Nanobody substitutions against a cyclic nucleotide-binding domain protein

An arginine stood out in the target site, a positive charge on a loop among largely hydrophobic neighbours. The target was a cyclic nucleotide-binding domain-containing protein from a Hyphomicrobiaceae bacterium, and the binder was a 125-residue nanobody. Every structure and outcome here was computed as a prediction of interface quality, and none was checked by experiment.

Target sequence: MIDAAEAQKVLEKAELFSGLSNDSIAAIAKLAKTKNYEEGDDVYKLGDAADAVFVVVSGRVRFSLGVGNRASTAQSIMEAGETFGWAALTGEAPRRVATASCLEDTTMLEISGSDLTGYFETDTASGYAVMRKLADRISRDLLSALTT

Starting nanobody: QVQLVESGGGSVQAGGSLRLSCAASGTTLSDLAAGWFRQAPGKEREGVAALHSGLGVTYYADSVKGRFTVSLDNAKNTVYLQMNSLKPEDTALYYCAAGLVQFLDGPTVVQYDYWGQGTQVTVSA

Folding the sequences together gives this model.
């Protein structure tokens, strides 16, 4: 279990949130819940409602599709400081497009998508900054994936 | 049924140029990631250059940046690899591949389901 001050430190170092003001990060940290998983646990399954984003505090999370011939790769694994589950930030009943599973004992911050987008309606500069970083992250991941 | 057919391979001296072509049928390459992989004897297959026309992105392996250019001709449904300043290290069997971008709610991957048979490029010193 991590306290609010430790949650804020995690968010300060997380790629998507690190550029925000201390006040904004503190506000977002208050929306976060600590979740603990054991090796082999699913965080969510393909097709589940996408209602939260996650920041990995410690451990590793692998993404898989239900069908296909692709083995797990480094690109399909999220580690400490990385954020995933951003489908929850859309406004249209989004669904998970993959299963997220823990490869080891894992601790994460869980942030409700509706709580986060609701907060961004009051702090639009932070919302823009986070969404801009997300777009940049997706672009970099796509470029790497083209030849992997 | 999808087919990818490579052409343009051959032998060239170091410093020379070749242009590889990959014509696709049964799919529209502008909807997919499309690109080039290569495998030298005794080595693992590696990505060389790829693009996704619809998303407006292009990627090059560090070893070929500035020397190779990947491009897509939508009208001909053909992806090209222009290879300039060729080195003996570029000698390999070159494969065209295409597939869907998969956004996995965290990581992004390309599922390259379609592959050509390969075209040999040999660069002599």
């Amino acid at each position: 279990m991590i306290d609010a001050a430790e949650a804020q430190k995690v968010l300060e170092k997380a790629e998507l949130f690190s550029g925000l003001s201390n006040d904004s990060i503190a506000a977002i940290a208050k929306l976060a819940k600590t979740k603990n998983y054991e090796e082999g646990d699913d965080v969510y399954k393909l097709g589940d409602a996408a209602d939260a984003v996650f920041v990995v505090v410690s451990g590793r999370v692998r993404f898989s599709l239900g069908v296909g011939n692709r083995a797990s790769t480094a690109q399909s694994i999220m580690e400490a400081g990385e954020t995933f589950g951003w489908a929850a930030l859309t406004g249209e009943a989004p669904r998970r497009v993959a299963t997220a599973s823990c490869l080891e004992d894992t601790t994460m911050l869980e942030i409700s998508g509706s709580d986060l987008t609701g907060y961004f309606e009051t702090d639009t500069a932070s919302g823009y900054a986070v969404m801009r970083k997300l777009a940049d992250r997706i672009s970099r991941d796509l470029l790497s994936a083209l030849t992997t | 049924q999808v087919q990818l057919v490579e052409s343009g391979g051959g032998s060239v001296q170091a410093g020379g140029s070749l242009r590889l072509s990959c014509a696709a049928s049964g799919t529209t390459l502008s909807d997919l990631a499309a690109g080039w992989f290569r495998q030298a004897p005794g080595k693992e297959r590696e990505g060389v250059a790829a693009l996704h026309s619809g998303l407006g992105v292009t990627y090059y392996a560090d070893s070929v940046k500035g020397r190779f250019t990947v491009s897509l001709d939508n009208a001909k449904n053909t992806v090209y690899l222009q290879m300039n300043s060729l080195k003996p290290e570029d000698t390999a069997l070159y494969y065209c591949a295409a597939g869907l971008v998969q956004f996995l709610d965290g990581p992004t991957v390309v599922q390259y389901d379609y592959w050509g048979q390969g075209t040999q490029v040999t660069v002599s010193a």

Numbering ran sequentially along each chain, without an antibody scheme. In the starting model, the nanobody's CDR3 placed D105 against that arginine, target R96, with binder L104 and P107 resting on target F63. CDR2 and the later part of CDR3 lay along the target's C-terminal helix, covering L142, L143 and L146.

1. The mutant carrying T58F in CDR2 and P107Y in CDR3 was predicted to weaken binding relative to the start. Binder P107 had nestled against target F63, Q75, S76 and M78, whereas T58 only grazed the helix. The mutant could not be placed reliably, so its contacts were unknown. Tyrosine may have been too large for the proline's niche, though the substitutions were not separated.

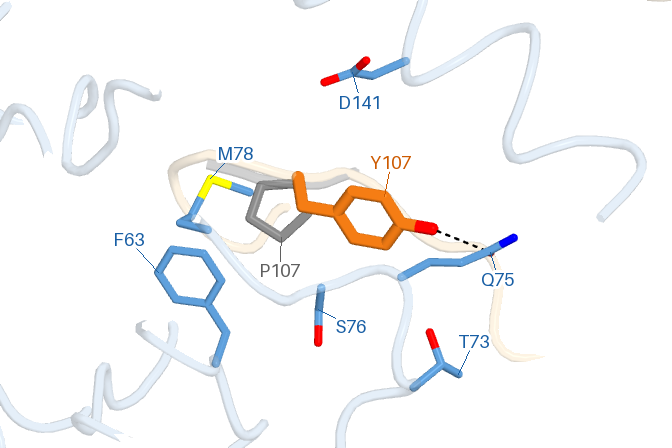
P107Y beside target F63, Q75, S76 and M78, with the old side chain gray, the new one orange and target residues blue. Only one of the repeated predictions is pictured each time, with dashes for its possible hydrogen bonds; the text goes by what most predictions agree on, which may be fewer bonds.

2. Y59M with Y112F was expected to hurt. In CDR2, Y59 had covered target L143, L146 and T147, while Y112 in CDR3 lay against L146 and hydrogen-bonded to its backbone. No dependable binding geometry emerged. Methionine lacks the broad ring and phenylalanine the hydroxyl, so either could have loosened the hold on the helix.

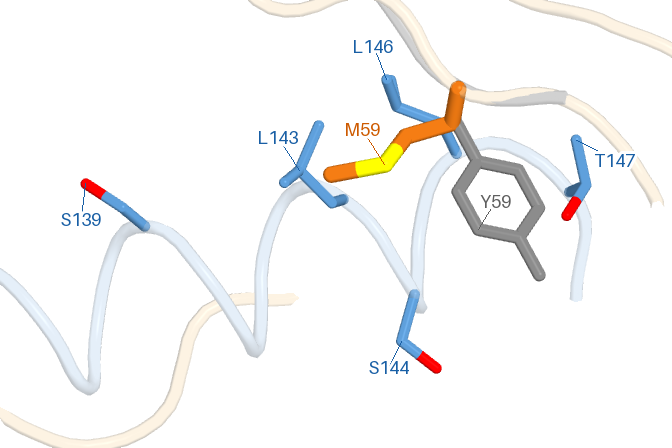
Y59M, with the mutant laid onto the earlier pose, near target L143, L146 and T147.

3. The modelled interface deteriorated with P107D and Y112W. Binder D107 hydrogen-bonded to target S76 but gave up the proline's packing against F63, Q75 and M78, and it sat close to the target's negatively charged D141. Binder W112 still touched target L146, without the backbone hydrogen bond. Charge repulsion and these lost contacts probably outweighed the gains.

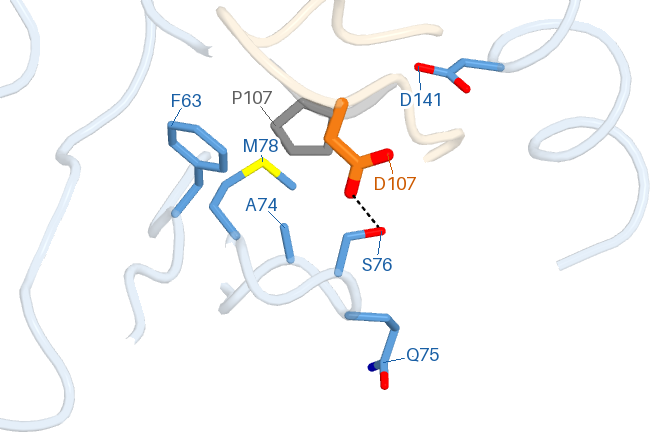
P107D among target F63, S76, M78 and D141.

4. L55T together with V110P was predicted to be severely damaging. L55 in CDR2 had touched target L142, and V110 in CDR3 had sat against target A145 and L146. The mutant's position was uncertain. Threonine offers less hydrophobic surface, and proline restricts the backbone and removes its amide hydrogen, which might have distorted CDR3 beside the helix.

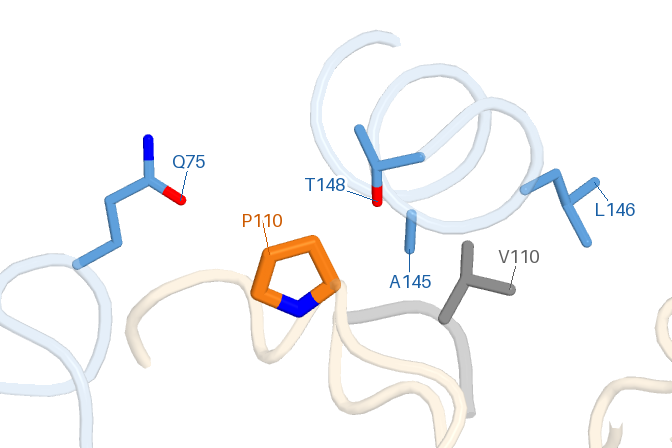
V110P near target Q75, A145 and L146.

5. Combining Y59F and G106D was expected to hurt badly. G106 in CDR3 had lightly brushed target M78, F84, W86, R137 and D141, while binder Y59 lay on the helix. The prediction settled on no clear arrangement. Since phenylalanine preserved the ring at 59, the likelier problem was an acidic side chain forced into a tight space near target D141.

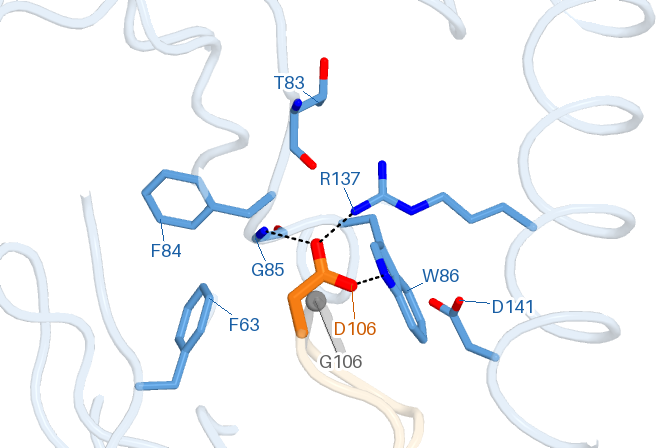
G106D amid target F84, W86, R137 and D141.

6. With D105W and P107I, the modelled interface deteriorated sharply. Binder D105 had formed a salt bridge with target R96 and hydrogen bonds to Y44 and the backbone of G85, W86 and A87. Tryptophan could hardly replace a compact anion there, and isoleucine removed the proline ring that lay on target F63 and M78. Without a trustworthy mutant structure, the blame could not be divided.

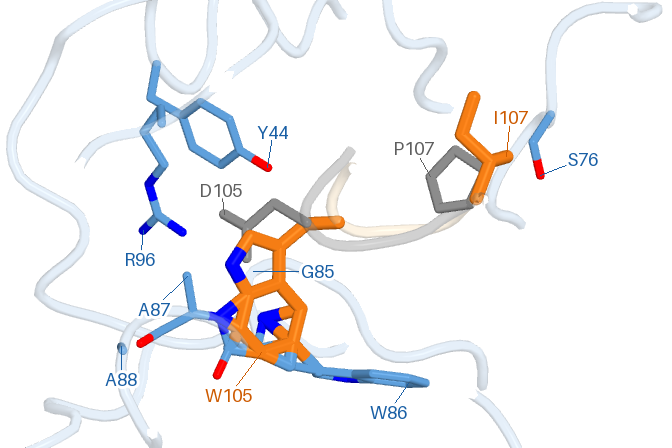
D105W and P107I with target Y44, S76, G85, W86, A87 and R96.

7. A50F plus F103M was predicted to weaken binding. In CDR2, F50 kept the alanine's contact with target L146 and also reached T147. In CDR3, M103 merely skimmed target V97 and I138, whereas the phenylalanine had packed against I138. The added bulk at 50 apparently failed to repay that loss, or was itself unwelcome.

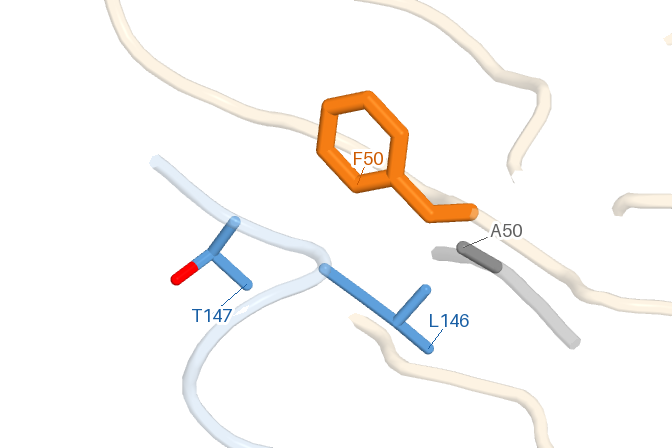
A50F beside target L146 and T147.

8. H52V plus V109I was predicted to strengthen binding, and this mutant became the running best. H52 in CDR2 had made no lasting contact, but valine settled against target L146. In CDR3, I109 kept target Q75 and extended to S76. These modest packing gains plausibly outweighed the loss of binder L55's contact with target L142 and of binder D105's hydrogen bond to target Y44.

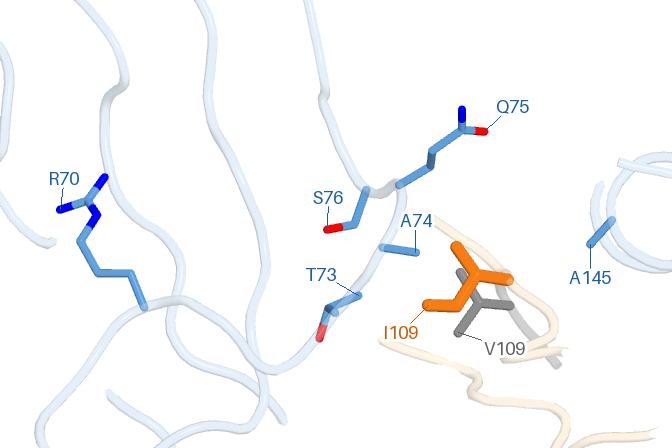
V109I near target R70, Q75 and S76.

9. On that background, D105N, V110I and Y112L were predicted to be highly damaging. Asparagine removed the charge that paired binder D105 with target R96, leucine removed the hydroxyl available to the backbone of target L146, and isoleucine added bulk beside target A145. No reliable placement was found. The lost charge was a natural suspect, but it was not tested alone.

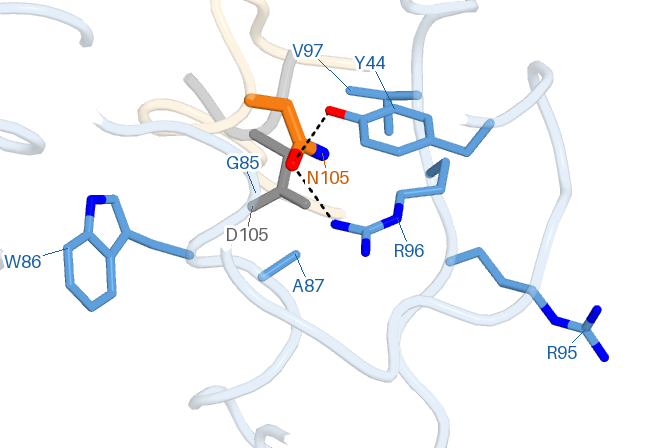
D105N with target Y44, G85, W86, A87 and R96.

10. The pair G106Q and Y112F was expected to hurt greatly. Binder G106 had lain near target M78, T83, F84, R137 and D141, and binder Y112 had hydrogen-bonded to the end of the helix. The new contacts could not be established. Both positions had now appeared in different unfavourable mutants, suggesting little room at 106, a useful hydroxyl at 112, or both.

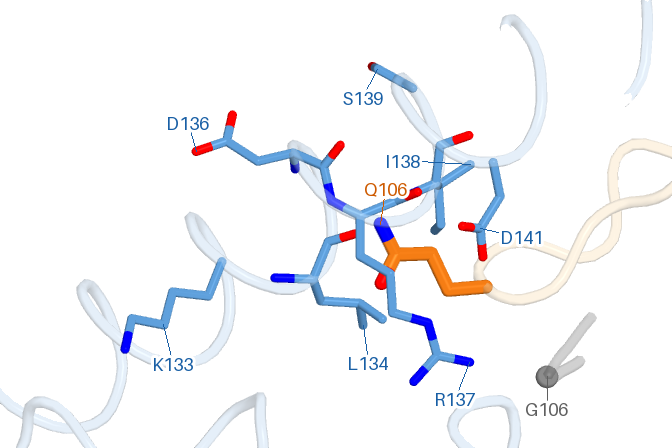
G106Q, with the mutant laid onto the earlier pose, near target R137, I138 and D141.

11. T108V, I109T and Q111G, all in CDR3, were predicted to weaken binding. V108 added target I138 to the threonine's contacts with D141 and L142. Binder T109 left target Q75, touching L65 and hydrogen-bonding to S76, while position 111 stayed peripheral. Elsewhere, binder L104 lost target F63 and L65, and binder V101 lost L142, so a rearranged loop may have cost more than it gained.

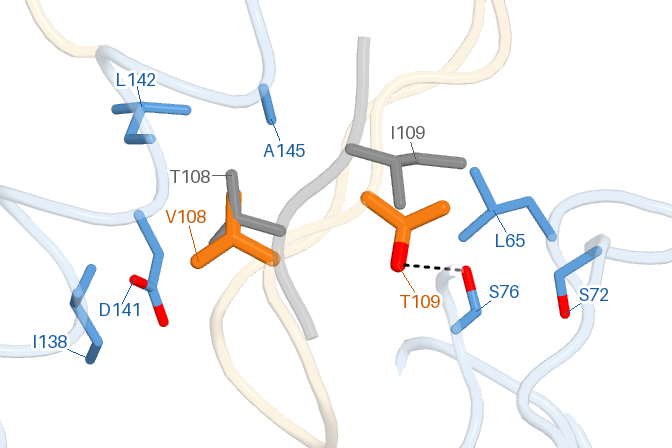
T108V and I109T with target L65, S76, I138, D141 and L142.

12. Introducing Q102F and T108F made the modelled interface deteriorate steeply. In CDR3, F102 lay on target L65 as the glutamine had, and F108 reached target I138 as well as D141 and L142. Only binder V101's contact with L142 disappeared, so the contacts did not explain so large a drop. Crowding by a ring at 108 was one possibility.

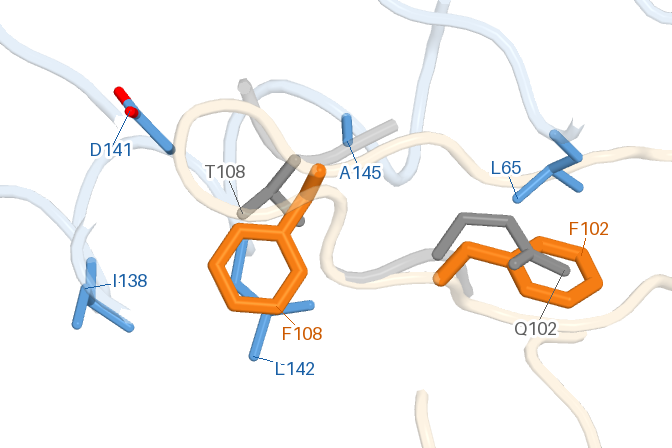
T108F and Q102F with target L65, I138, D141 and L142.

13. L104P with P107D was predicted to weaken binding drastically. Binder L104 had packed against target F63, L65 and A98, and binder P107 against F63, S76 and M78. The mutant had no well-defined position on the target. Shortening one hydrophobic side chain, charging the other and relocating the proline probably disrupted the turn carrying binder D105.

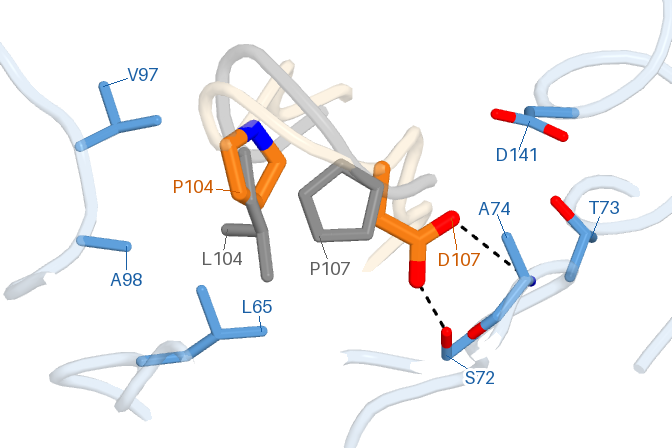
P107D and L104P with target L65, V97, A98 and D141.

14. The substitutions Y59N and Q102S were expected to hurt. Binder N59 hydrogen-bonded to target T147 and the L143 backbone, and binder S102 kept target L65 while bonding to the V97 backbone. However, binder F37, V101 and L104 lost their packing against target T147, L142 and F63, respectively. New hydrogen bonds must repay the cost of shedding water, and these seemingly could not offset the lost packing.

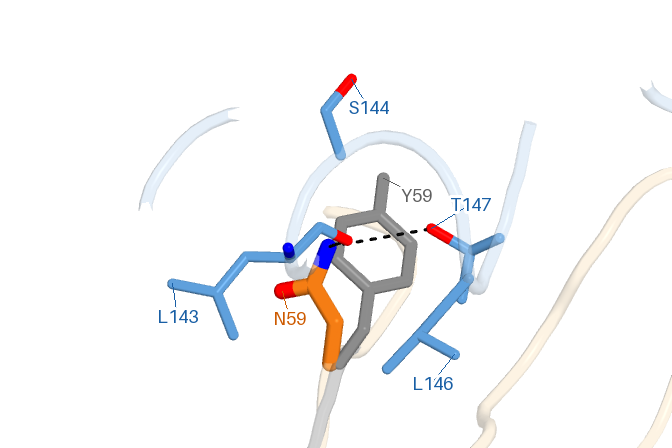
Y59N, with the old binder laid onto the new pose, beside target L143, L146 and T147.

15. The substitutions L100E and Q102F were expected to help, and both entered the running best. Position 100 in CDR3 made no steady contact before or after, and binder F102 kept the glutamine's partner, target L65. The contacts therefore left the gain unexplained, although a ring might cover leucine better. In hindsight, this pointed to T108F as the likelier liability in mutant 12.

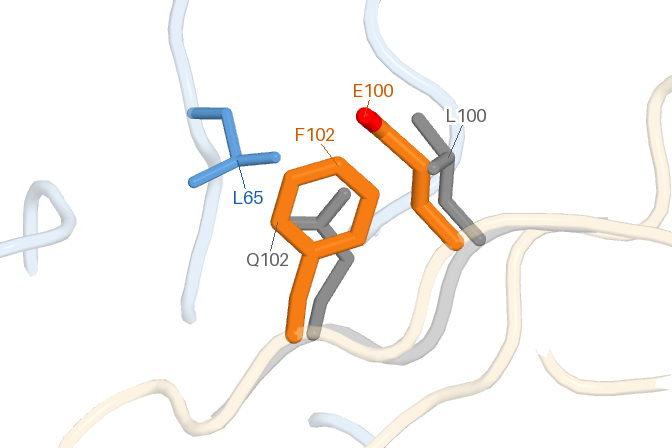
Q102F and L100E with target L65.

16. With T58I, Y59R and T108I, the modelled interface improved, and all three were carried forward. Binder I108 added target I138 to D141 and L142, although binder V101 and F103 lost their contacts with L142 and I138, respectively. R59 kept the tyrosine's target partners L143, L146 and T147, presumably through its long aliphatic stem, and binder I58 remained marginal. Better filling at 108 was a plausible but unisolated cause.

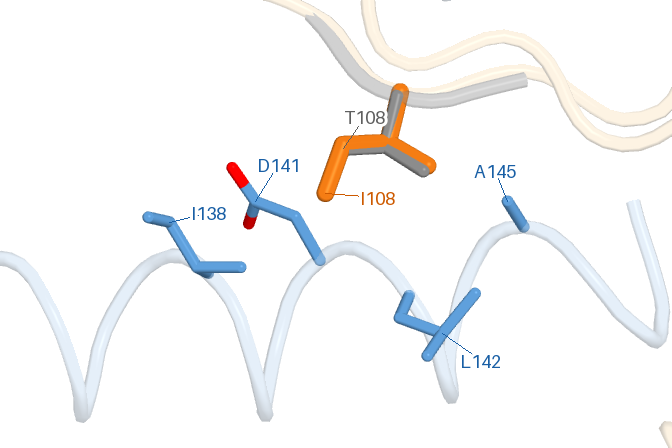
T108I against target I138, D141, L142 and A145.

17. A50L combined with V110A was predicted to be strongly damaging. Both binder residues had touched target L146, and V110 had also met A145. The mutant's placement was too uncertain to interpret. Enlarging one side chain while trimming the other may have spoiled the fit around that leucine.

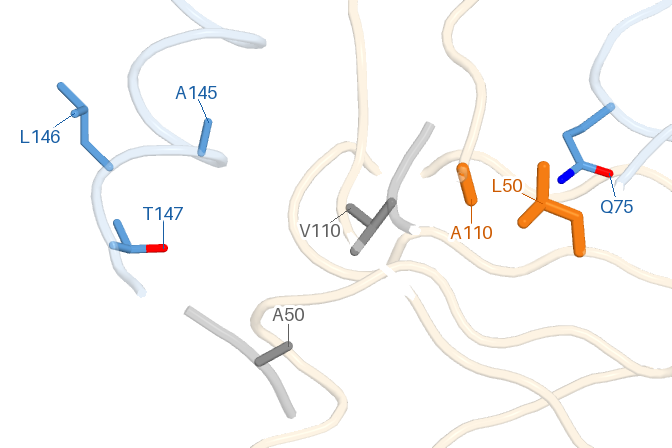
V110A and A50L near target A145, L146 and T147.

18. The reversions R59Y and I108T, joined by Q111F, were predicted to weaken binding. Binder Y59 covered the same helix residues as arginine, T108 lost target I138, and F111 added target L65 to the glutamine's contact with R70. Elsewhere, several contacts appeared, including binder F103 on I138, while binder I109 lost target Q75. This mixed picture was consistent with a preference for isoleucine at 108 without establishing it.

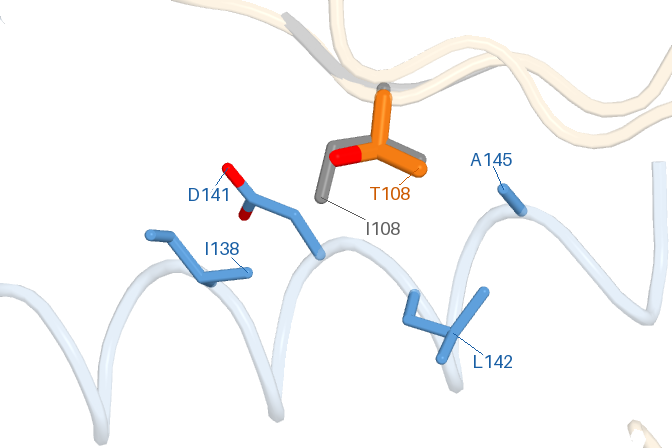
I108T against target I138, D141, L142 and A145.

The best design overall was mutant 16, which carried H52V, T58I, Y59R, L100E, Q102F, T108I and V109I. Its interface was confidently modelled and predicted to be far better than the starting one, and it included a salt bridge from binder D113 to target R70.

Final nanobody: QVQLVESGGGSVQAGGSLRLSCAASGTTLSDLAAGWFRQAPGKEREGVAALVSGLGVIRYADSVKGRFTVSLDNAKNTVYLQMNSLKPEDTALYYCAAGEVFFLDGPIIVQYDYWGQGTQVTVSA

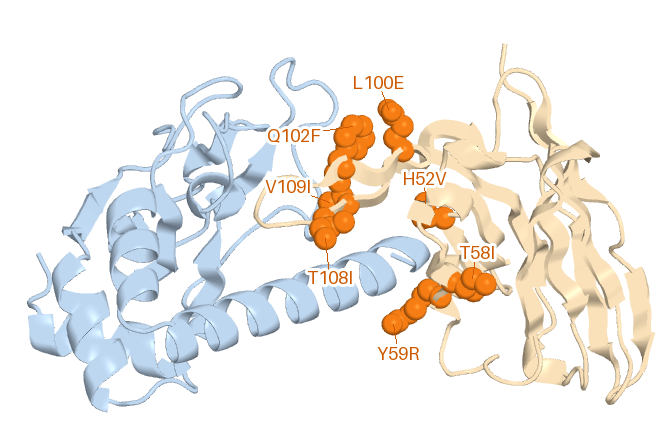
The whole final complex, with the target pale blue, the binder pale orange and side chains that differ from the start as orange spheres.

The predictions favoured a compact CDR3 turn with aspartate at 105, paired with target R96 and hydrogen-bonded to the G85 to A87 backbone. Around it, they favoured binder leucine at 104 and proline at 107 on target F63, glycine at 106, and phenylalanine at 102 beside target L65. Every mutant that altered binder positions 104 to 107 fared worse, although substitutions always came in groups, so each individual preference remained an inference.

Along the target helix, the models preferred closely fitted hydrophobic surface: binder A50, V52 and V110 around target L146, a tyrosine at 112 to bond to that leucine's backbone, a long or broad side chain such as arginine or tyrosine at 59, and isoleucine at 108 against target I138 and L142. Binder isoleucine at 109 suited the target loop around Q75. The changes to avoid, on these predictions, were added bulk at binder 50 or 106, an aromatic ring at 108, any reshaping of 110, an acid near target D141, and hydrogen bonds gained at the expense of hydrophobic packing.